Designing a minibinder against PaaI

The target is PaaI, a subunit of bacterial phenylacetate-CoA oxygenase. The site is a mostly helical surface, with hydrophobic side chains and glycines bordered by charged residues and loops.

Target sequence: MQKELLEYTLRLGDNALILGQRLGEWCGYGPILEQDIALSNIALDQLGQARMLLQYAAKLKGEGFTEDKMAFFRDVYDYHNLLMVELPNGHWGNTLVRQFLFDTFNYFLYTQLLESKDDHIRSVAQKAIKEITYHAQWSAEWVIRLGDGTEESHQKVQDALDDLWQWTGEMFTMDEVETAMLEKGIGADLNLVKDQWHQKVAEILEVATLKKPDDEWMQEGGKQGEHTEYLGYVLAEMQHLPRMHPDVQW

The starting binder is a helical protein of 67 residues: MLLEKIKEKKEEYKKKSKEYEELIDFIEKKVEKLKKEFGDDSEGSPFYQQFLLILYQLIERKLEKYN

Predicted structure:
Amino acid sequence: MQKELLEYTLRLGDNALILGQRLGEWCGYGPILEQDIALSNIALDQLGQARMLLQYAAKLKGEGFTEDKMAFFRDVYDYHNLLMVELPNGHWGNTLVRQFLFDTFNYFLYTQLLESKDDHIRSVAQKAIKEITYHAQWSAEWVIRLGDGTEESHQKVQDALDDLWQWTGEMFTMDEVETAMLEKGIGADLNLVKDQWHQKVAEILEVATLKKPDDEWMQEGGKQGEHTEYLGYVLAEMQHLPRMHPDVQW
Amino acid sequence: MLLEKIKEKKEEYKKKSKEYEELIDFIEKKVEKLKKEFGDDSEGSPFYQQFLLILYQLIERKLEKYN
């Protein structure tokens, strides 16, 4: 139970950490000030949630581990984030679609975690739920605006959706860790999250005048420590910069 | 230090344009929140520095666009 709880906590924390890092790459480059501030806020929110979860993971790990060690001193195969959150940001539409797909998942996930029997995970969910709700609303709103906008914005968002769809299946995989945590009343029922997610995604895509992609072969592995080459690049940047923080020259 | 660099960029923005008032308000609120959350040992925390890096990149890159 403690081994599965540690890995489950890392799955939650690593999603937030890696997504926060990817969104941080956008800070200052957003098309308009409103979007730039909103995306920066989402990145900061994700990092804050990552810190809370990795503090708990460090407590479970013991052996003198800290949230800083968990976040910045692990190797690629020790991270358990979804593959979707490590992908390159691409253009603005690609980032917005990824955010929409993930935020919608994250909202339904954390809604269940509000009822977790684990005091620490429940506390994190209670602190995070308003932030996560805003993220889901914001990203859905922008997908609608761009989808039902110009012909150009529509096509960019549709292409991004088509490209990203293969990465969504991993969000709902109930492996032995997820199953054990659900049985203990700690983790979410990802089959329920899947149904809620598909219903909400279909609703938003219809309003956005976008076509929901056909199901195809789904990429997997991140939850079990098997990543794309892109995580290596994220970690190289992330782990290098914190070690230089006293002498940062920009 | 990133915190000092953020302070310098905030003053530069305040001198240049009132229209960046929203950005400055956002930065100030986030820095205040971070200081409360990290407390006395903030400068030694990689997490704290990562939060500050995001804020610094936001304001620094917006200054470049303004210039």
């Amino acid at each position: 139970m403690q081994k599965e709880l540690l890995e489950y906590t890392l799955r939650l924390g690593d999603n937030a950490l890696i997504l926060g890092q990817r969104l941080g790459e956008w800070c200052g480059y957003g098309p308009i000030l409103e979007q730039d501030i909103a995306l920066s806020n989402i990145a900061l929110d994700q990092l804050g949630q990552a810190r809370m979860l990795l503090q708990y993971a460090a407590k479970l790990k013991g052996e003198g581990f800290t949230e800083d060690k968990m976040a910045f001193f692990r190797d690629v195969y020790d991270y358990h984030n979804l593959l979707m959150v490590e992908l390159p940001n691409g253009h603005w539409g690609n980032t917005l679609v990824r955010q929409f797909l993930f935020d919608t998942f994250n909202y339904f996930l954390y809604t269940q975690l509000l009822e977790s029997k684990d005091d620490h995970i429940r506390s994190v969910a209670q602190k995070a739920i308003k932030e996560i709700t805003y993220h889901a609303q914001w990203s859905a709103e922008w997908v609608i605006r761009l989808g039902d906008g110009t012909e150009e914005s529509h096509q960019k968002v549709q292409d991004a959706l088509d490209d990203l769809w293969q990465w969504t299946g991993e969000m709902f995989t109930m492996d032995e860790v997820e199953t054990a945590m659900l049985e203990k009343g700690i983790g979410a029922d990802l089959n329920l999250v899947k149904d809620q997610w598909h219903q909400k995604v279909a609703e938003i895509l219809e309003v956005a005048t976008l076509k929901k992609p056909d199901d195809e072969w789904m990429q997997e592995g991140g939850k079990q420590g098997e990543h794309t080459e892109y995580l290596g690049y994220v970690l190289a940047e992330m782990q290098h910069l914190p070690r230089m923080h006293p002498d940062v020259q920009w | 230090m990133l915190l000092e660099k953020i302070k310098e960029k905030k003053e530069e923005y305040k001198k240049k344009s009132k229209e960046y008032e929203e950005l400055i308000d956002f930065i100030e609120k986030k820095v205040e929140k971070l200081k409360k959350e990290f407390g006395d040992d903030s400068e030694g925390s990689p997490f704290y520095q990562q939060f500050l890096l995001i804020l610094y990149q936001l304001i620094e890159r917006k200054l470049e666009k303004y210039n």

All structures and binding effects described here come from computation, and none is an experimental observation. Each trial mutates the reference, the best design up to that point, and is compared with it. Mutations are always in the binder.

1. We begin with E37K, S45N and I54L. Binder E37 grazes target R51, S45 grazes target D68, and I54 rests against target G24, C27, L44 and L47. Predicted affinity falls, and the starting design remains the reference. K37 puts a positive charge near target R51, N45 brushes R51 and E67, and L54 trades L47 for S40 and A43. Charge repulsion is a plausible cause, though the mutations are not tested separately.

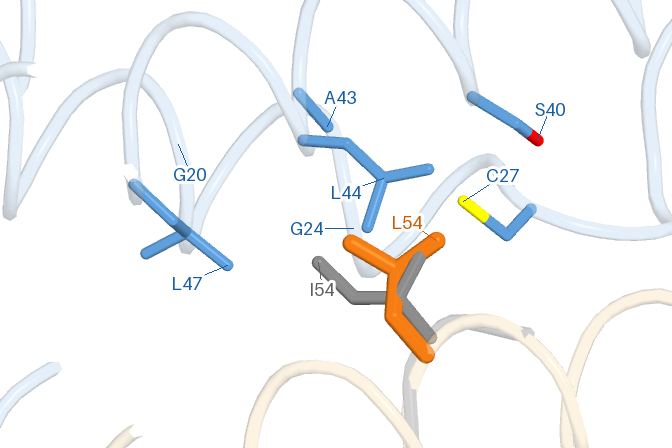
I54L, with the old side chain in gray, the new one in orange, and target residues including G24, C27, L44 and L47 in blue. Here and below, any dashes link polar atoms that lie close in one sampled model; the text goes by what most predictions agree on, which may be fewer bonds.

2. Next comes Y20E, at a binder loop position with no lasting hold on the target. Predicted affinity rises, so this design becomes the reference. E20 makes no persistent contact either, but binder E19 now meets target L33, and binder G44 forms a backbone hydrogen bond with target W250. The benefit may be indirect, perhaps through the shape of the loop.

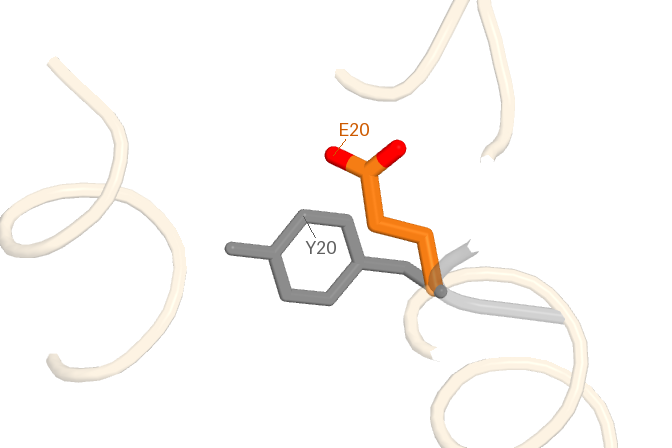
Y20E, with no target residue near enough to be drawn.

3. I54V shortens a third-helix side chain that touches target G24, C27, A43, L44 and L47. The mutation is predicted to be tolerated, with no clear gain, and the reference stays. Valine keeps C27 and L44 and adds S40, which suggests that a smaller hydrophobic residue covers enough of this patch.

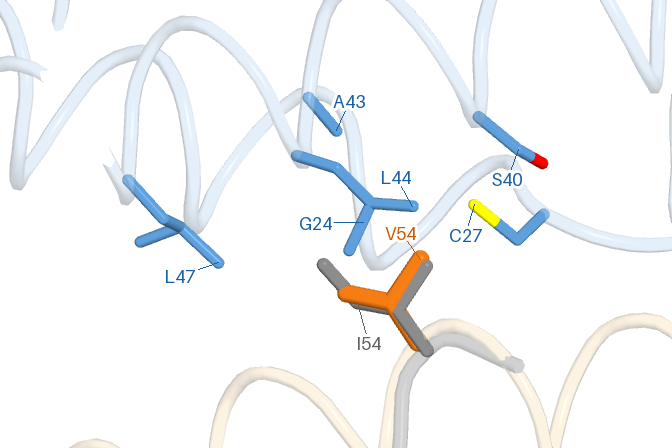
I54V beside target G24, C27, S40, A43, L44 and L47.

4. Now F26E is combined with S45N and I54L. Binder F26 lies across target I37, S40 and N41, S45 hydrogen-bonds to target D68, and I54 occupies the patch just described. Predicted affinity falls sharply, and we keep the reference. The binder cannot be placed reliably, so there are no new contacts to read. Replacing an interface aromatic ring with a charge is a likely cause, but the other mutations may contribute.

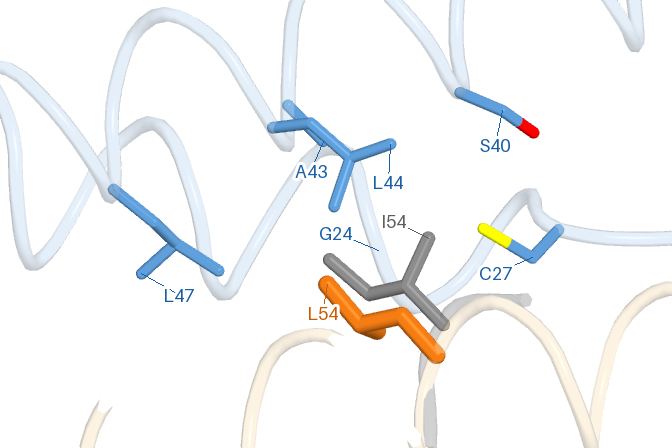
I54L and the target patch around C27, L44 and L47.

5. This trial makes S45N, P46M, F51M and K62R. Binder S45 bonds to target D68, P46 touches target D68, F72 and P242, and F51 covers target L44, L47 and G48. Binder K62 sits against target G28 and L33, with a hydrogen bond to the G30 backbone and a salt bridge to D36. The set is predicted to be advantageous and is carried forward. N45 hydrogen-bonds to target E67, while M46 adds F73 and a backbone hydrogen bond to D68. M51 retains L44 and L47, and R62 preserves the lysine's interactions. The longer reach of M46 may help, although the gain belongs to the group.

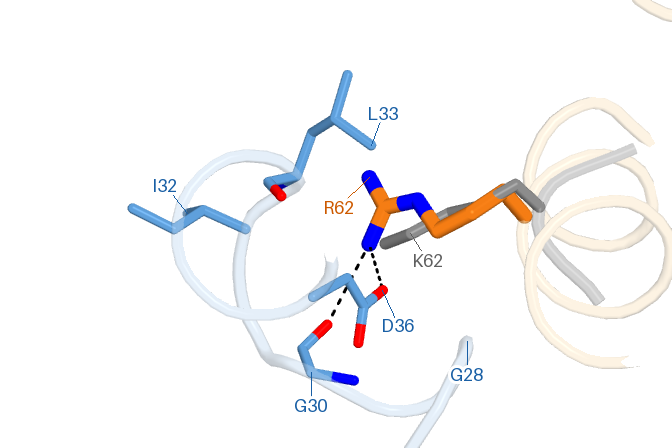
K62R among target G28, G30, I32, L33 and D36.

6. We turn to E20R, L34G, F38Y and E43Y. Binder E20 now touches target L33, L34 touches target L44, F38 leans on target R51, and E43 has no regular partner. The combination is predicted to be strongly damaging and is dropped. R20 and G34 lose their contacts, Y38 stays on R51, and Y43 reaches target Q249 and W250. Glycine removes hydrophobic bulk and tends to destabilize helices, which could explain part of the loss.

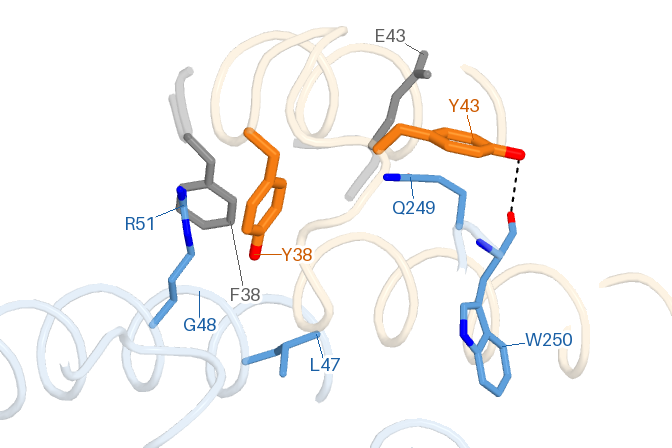
F38Y and E43Y with target L47, G48, R51, Q249 and W250.

7. E43D shortens a binder loop residue that makes no sustained contact. Predicted affinity is essentially unchanged, as is the reference. Aspartate also stays free of the target, so the length of this acidic side chain seems to matter little.

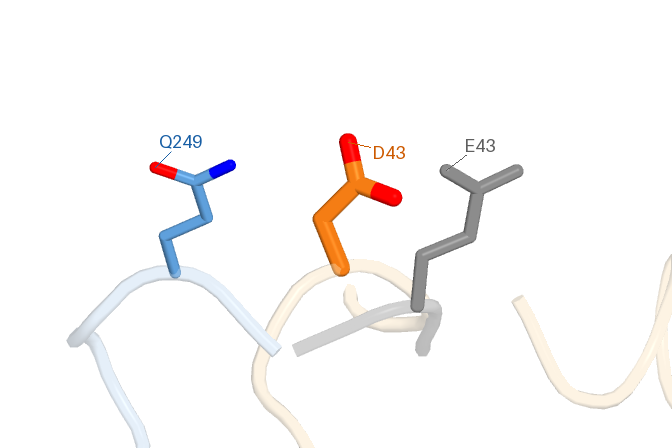
E43D near target Q249.

8. K65E reverses the charge of a binder residue that hydrogen-bonds to the backbone of target G30. It is predicted to be tolerated, but is not adopted. Glutamate loses the bond, suggesting that this interaction at the end of the helix is dispensable.

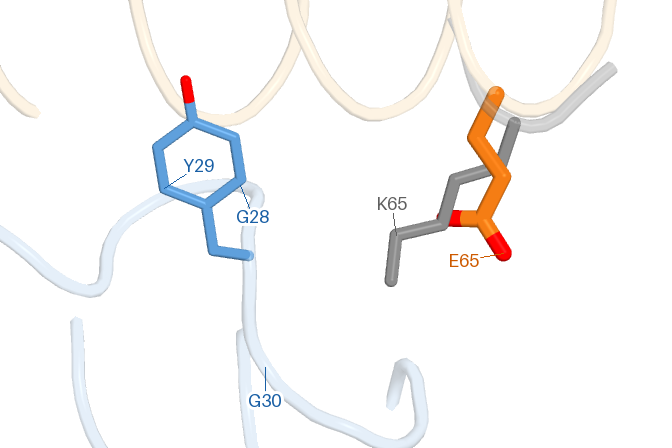
K65E beside target G28, Y29 and G30.

9. F47V replaces a binder ring nestled among target A50, R51, E67, A71 and F72. Predicted affinity falls, and phenylalanine stays. Valine reaches only R51 and F72, and is probably too short to fill the space the ring occupies.

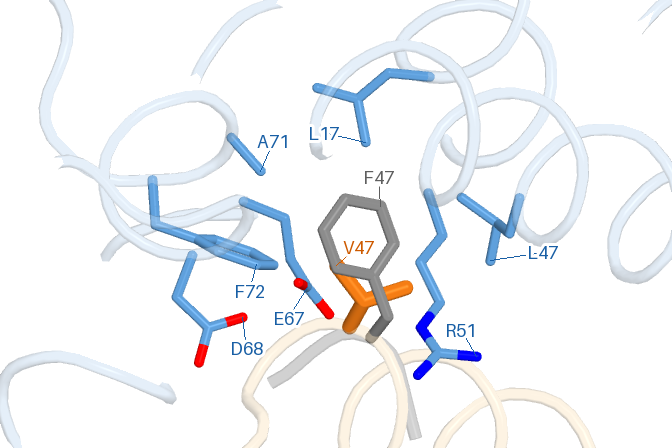
F47V with target L17, R51, E67, A71 and F72 around it.

10. L58K puts a positive charge where the binder's leucine rests against target D36. Predicted affinity falls steeply, so the reference holds. Yet lysine forms a salt bridge with D36, hydrogen-bonds to target S40, and touches C27 and G28. These contacts alone do not explain the loss. Stripping water from a charged group may cost more than the new bonds repay, especially with binder R62 already paired with D36 in the reference.

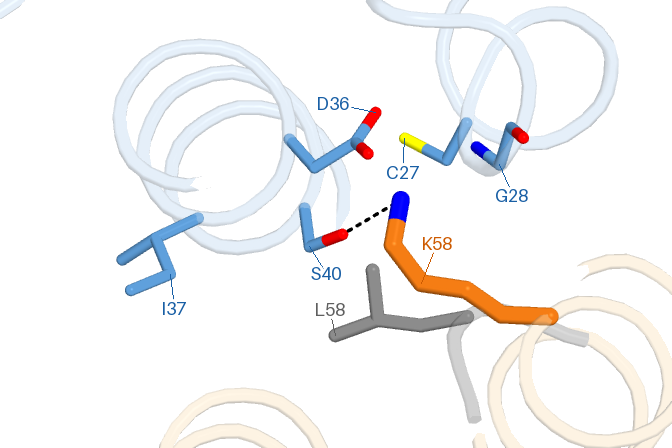
L58K facing target C27, G28, D36, I37 and S40.

11. E19G, E21T and E43D alter binder glutamates that have no consistent target partners. Predicted affinity rises, and this design becomes the reference. The replacements do not engage the target either, but elsewhere binder E22 meets target I37, F26 meets target S40, and K33 forms a salt bridge with target E131. Since E43D alone is neutral, the changes at 19 and 21 probably matter, perhaps by reducing negative charge or adjusting the turn into the second helix.

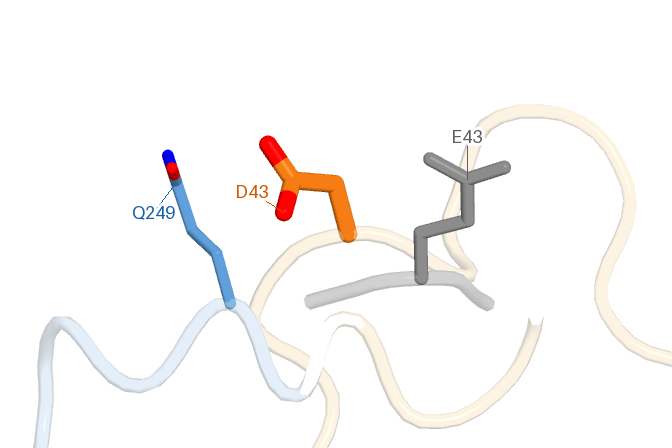
E43D with target Q249 nearby.

12. Here we have E22S, I54W and R62K. Binder E22 touches target I37, I54 touches target G24, C27 and L44, and R62 holds its bonds to target G30 and D36. Together they are predicted to be tolerated, and the reference is retained. S22 only skims target L33 and I37, while K62 reproduces the arginine's contacts. W54 spreads further, onto target G20, Q21, A43 and L47. The target's small glycines and alanine apparently leave room for a large ring, though gains and losses could be cancelling.

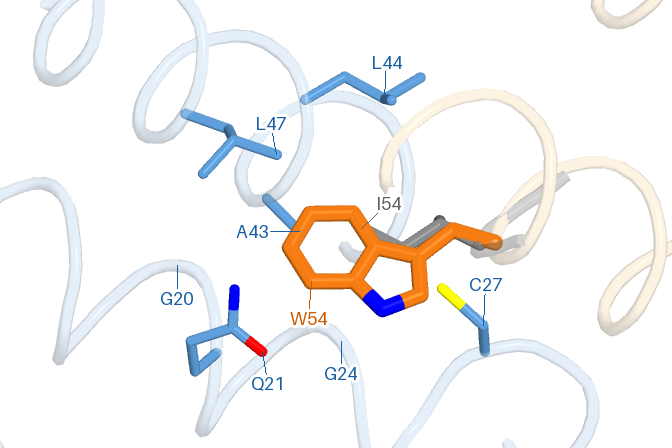
I54W against target G20, Q21, G24, C27, A43, L44 and L47.

13. F26Y adds a hydroxyl to the binder ring lying on target I37, S40 and N41. Predicted affinity holds about level, and we keep phenylalanine. Tyrosine preserves those contacts and hydrogen-bonds to S40 and the N41 backbone. These bonds may merely replace ones the groups would make with water.

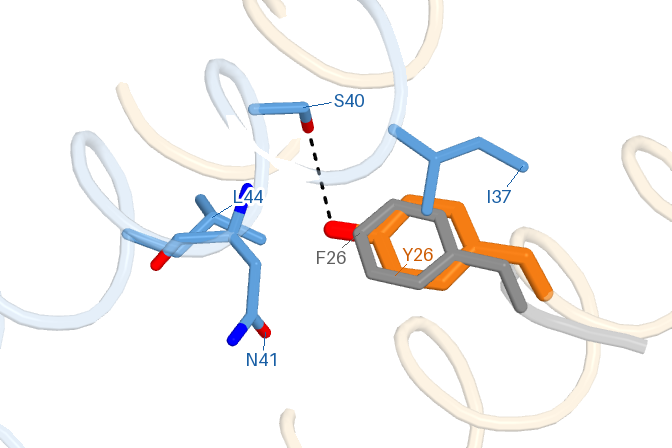
F26Y alongside target I37, S40, N41 and L44.

14. The mutations are L2D, L58Q and R62D. Binder L2 has no regular contact, L58 sits against target D36, and R62 bonds to D36 and the G30 backbone. The set is predicted to be severely damaging and is discarded. The binder shifts, Q58 touches target I37 and bonds to S40, and neither aspartate engages the target. Repulsion between D62 and target D36 is a likely contributor, as is a polar residue at 58.

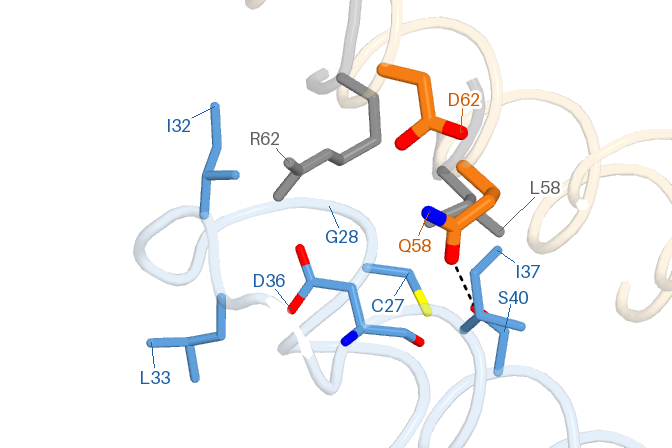
R62D and L58Q near target G28, L33, D36, I37 and S40.

15. Consider M46W, M51L and L58H. Binder M46 touches target D68, F72, F73 and P242, M51 covers target L44 and L47, and L58 lies against target D36. Predicted affinity falls a long way, leaving the reference in place. The binder again shifts. W46 gives up F73 and reaches target L241 and W250, L51 keeps the methionine's partners, and H58 moves to I37 and bonds to S40. Losing leucine at 58 is a recurring suspect, but the bulk of W46 could also be responsible.

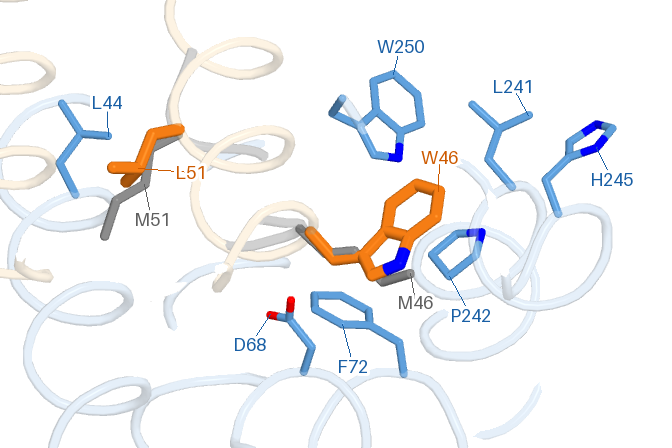
M46W and M51L with target L44, D68, F72, L241, P242 and W250.

The best design is the one from trial 11, carrying E19G, Y20E, E21T, E43D, S45N, P46M, F51M and K62R. Its interface is modelled with confidence, and its predicted affinity is far above that of the start.

Final sequence: MLLEKIKEKKEEYKKKSKGETELIDFIEKKVEKLKKEFGDDSDGNMFYQQMLLILYQLIERRLEKYN

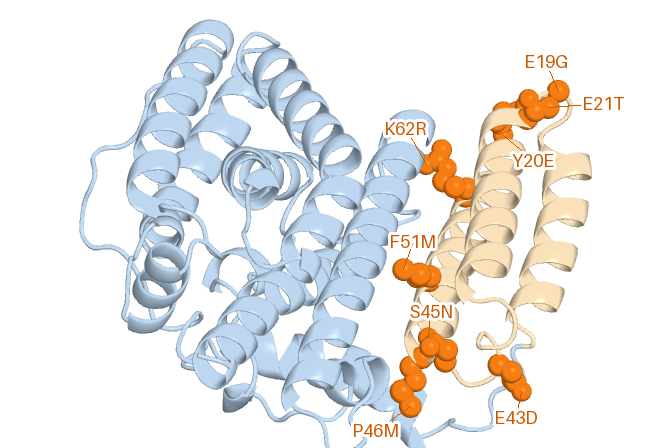
The final complex, with the target in pale blue, the binder in pale orange, and side chains that differ from the start as orange spheres.

What does this target want? The predictions favor a hydrophobic face formed by the binder's second and third helices. Keep a large ring at 47, between target R51 and F72, and leucine at 58, beside target D36. Position 26 accepts phenylalanine or tyrosine over target I37, S40 and N41. Position 54 appears to allow hydrophobic residues of different sizes near target C27 and L44, and lysine or arginine at 62 pairs with target D36. N45, M46 and M51 are favored as part of a group, and the loop around 19 to 21 is worth varying despite its sparse contacts.

The predictions argue against shrinking 47 to valine or putting lysine at 58. With less certainty, because these come in combinations, they also disfavor other polar residues at 58, acids at 26 or 62, glycine at 34, and lysine at 37 near target R51. Extra hydrogen bonds or salt bridges are no guarantee of higher predicted affinity.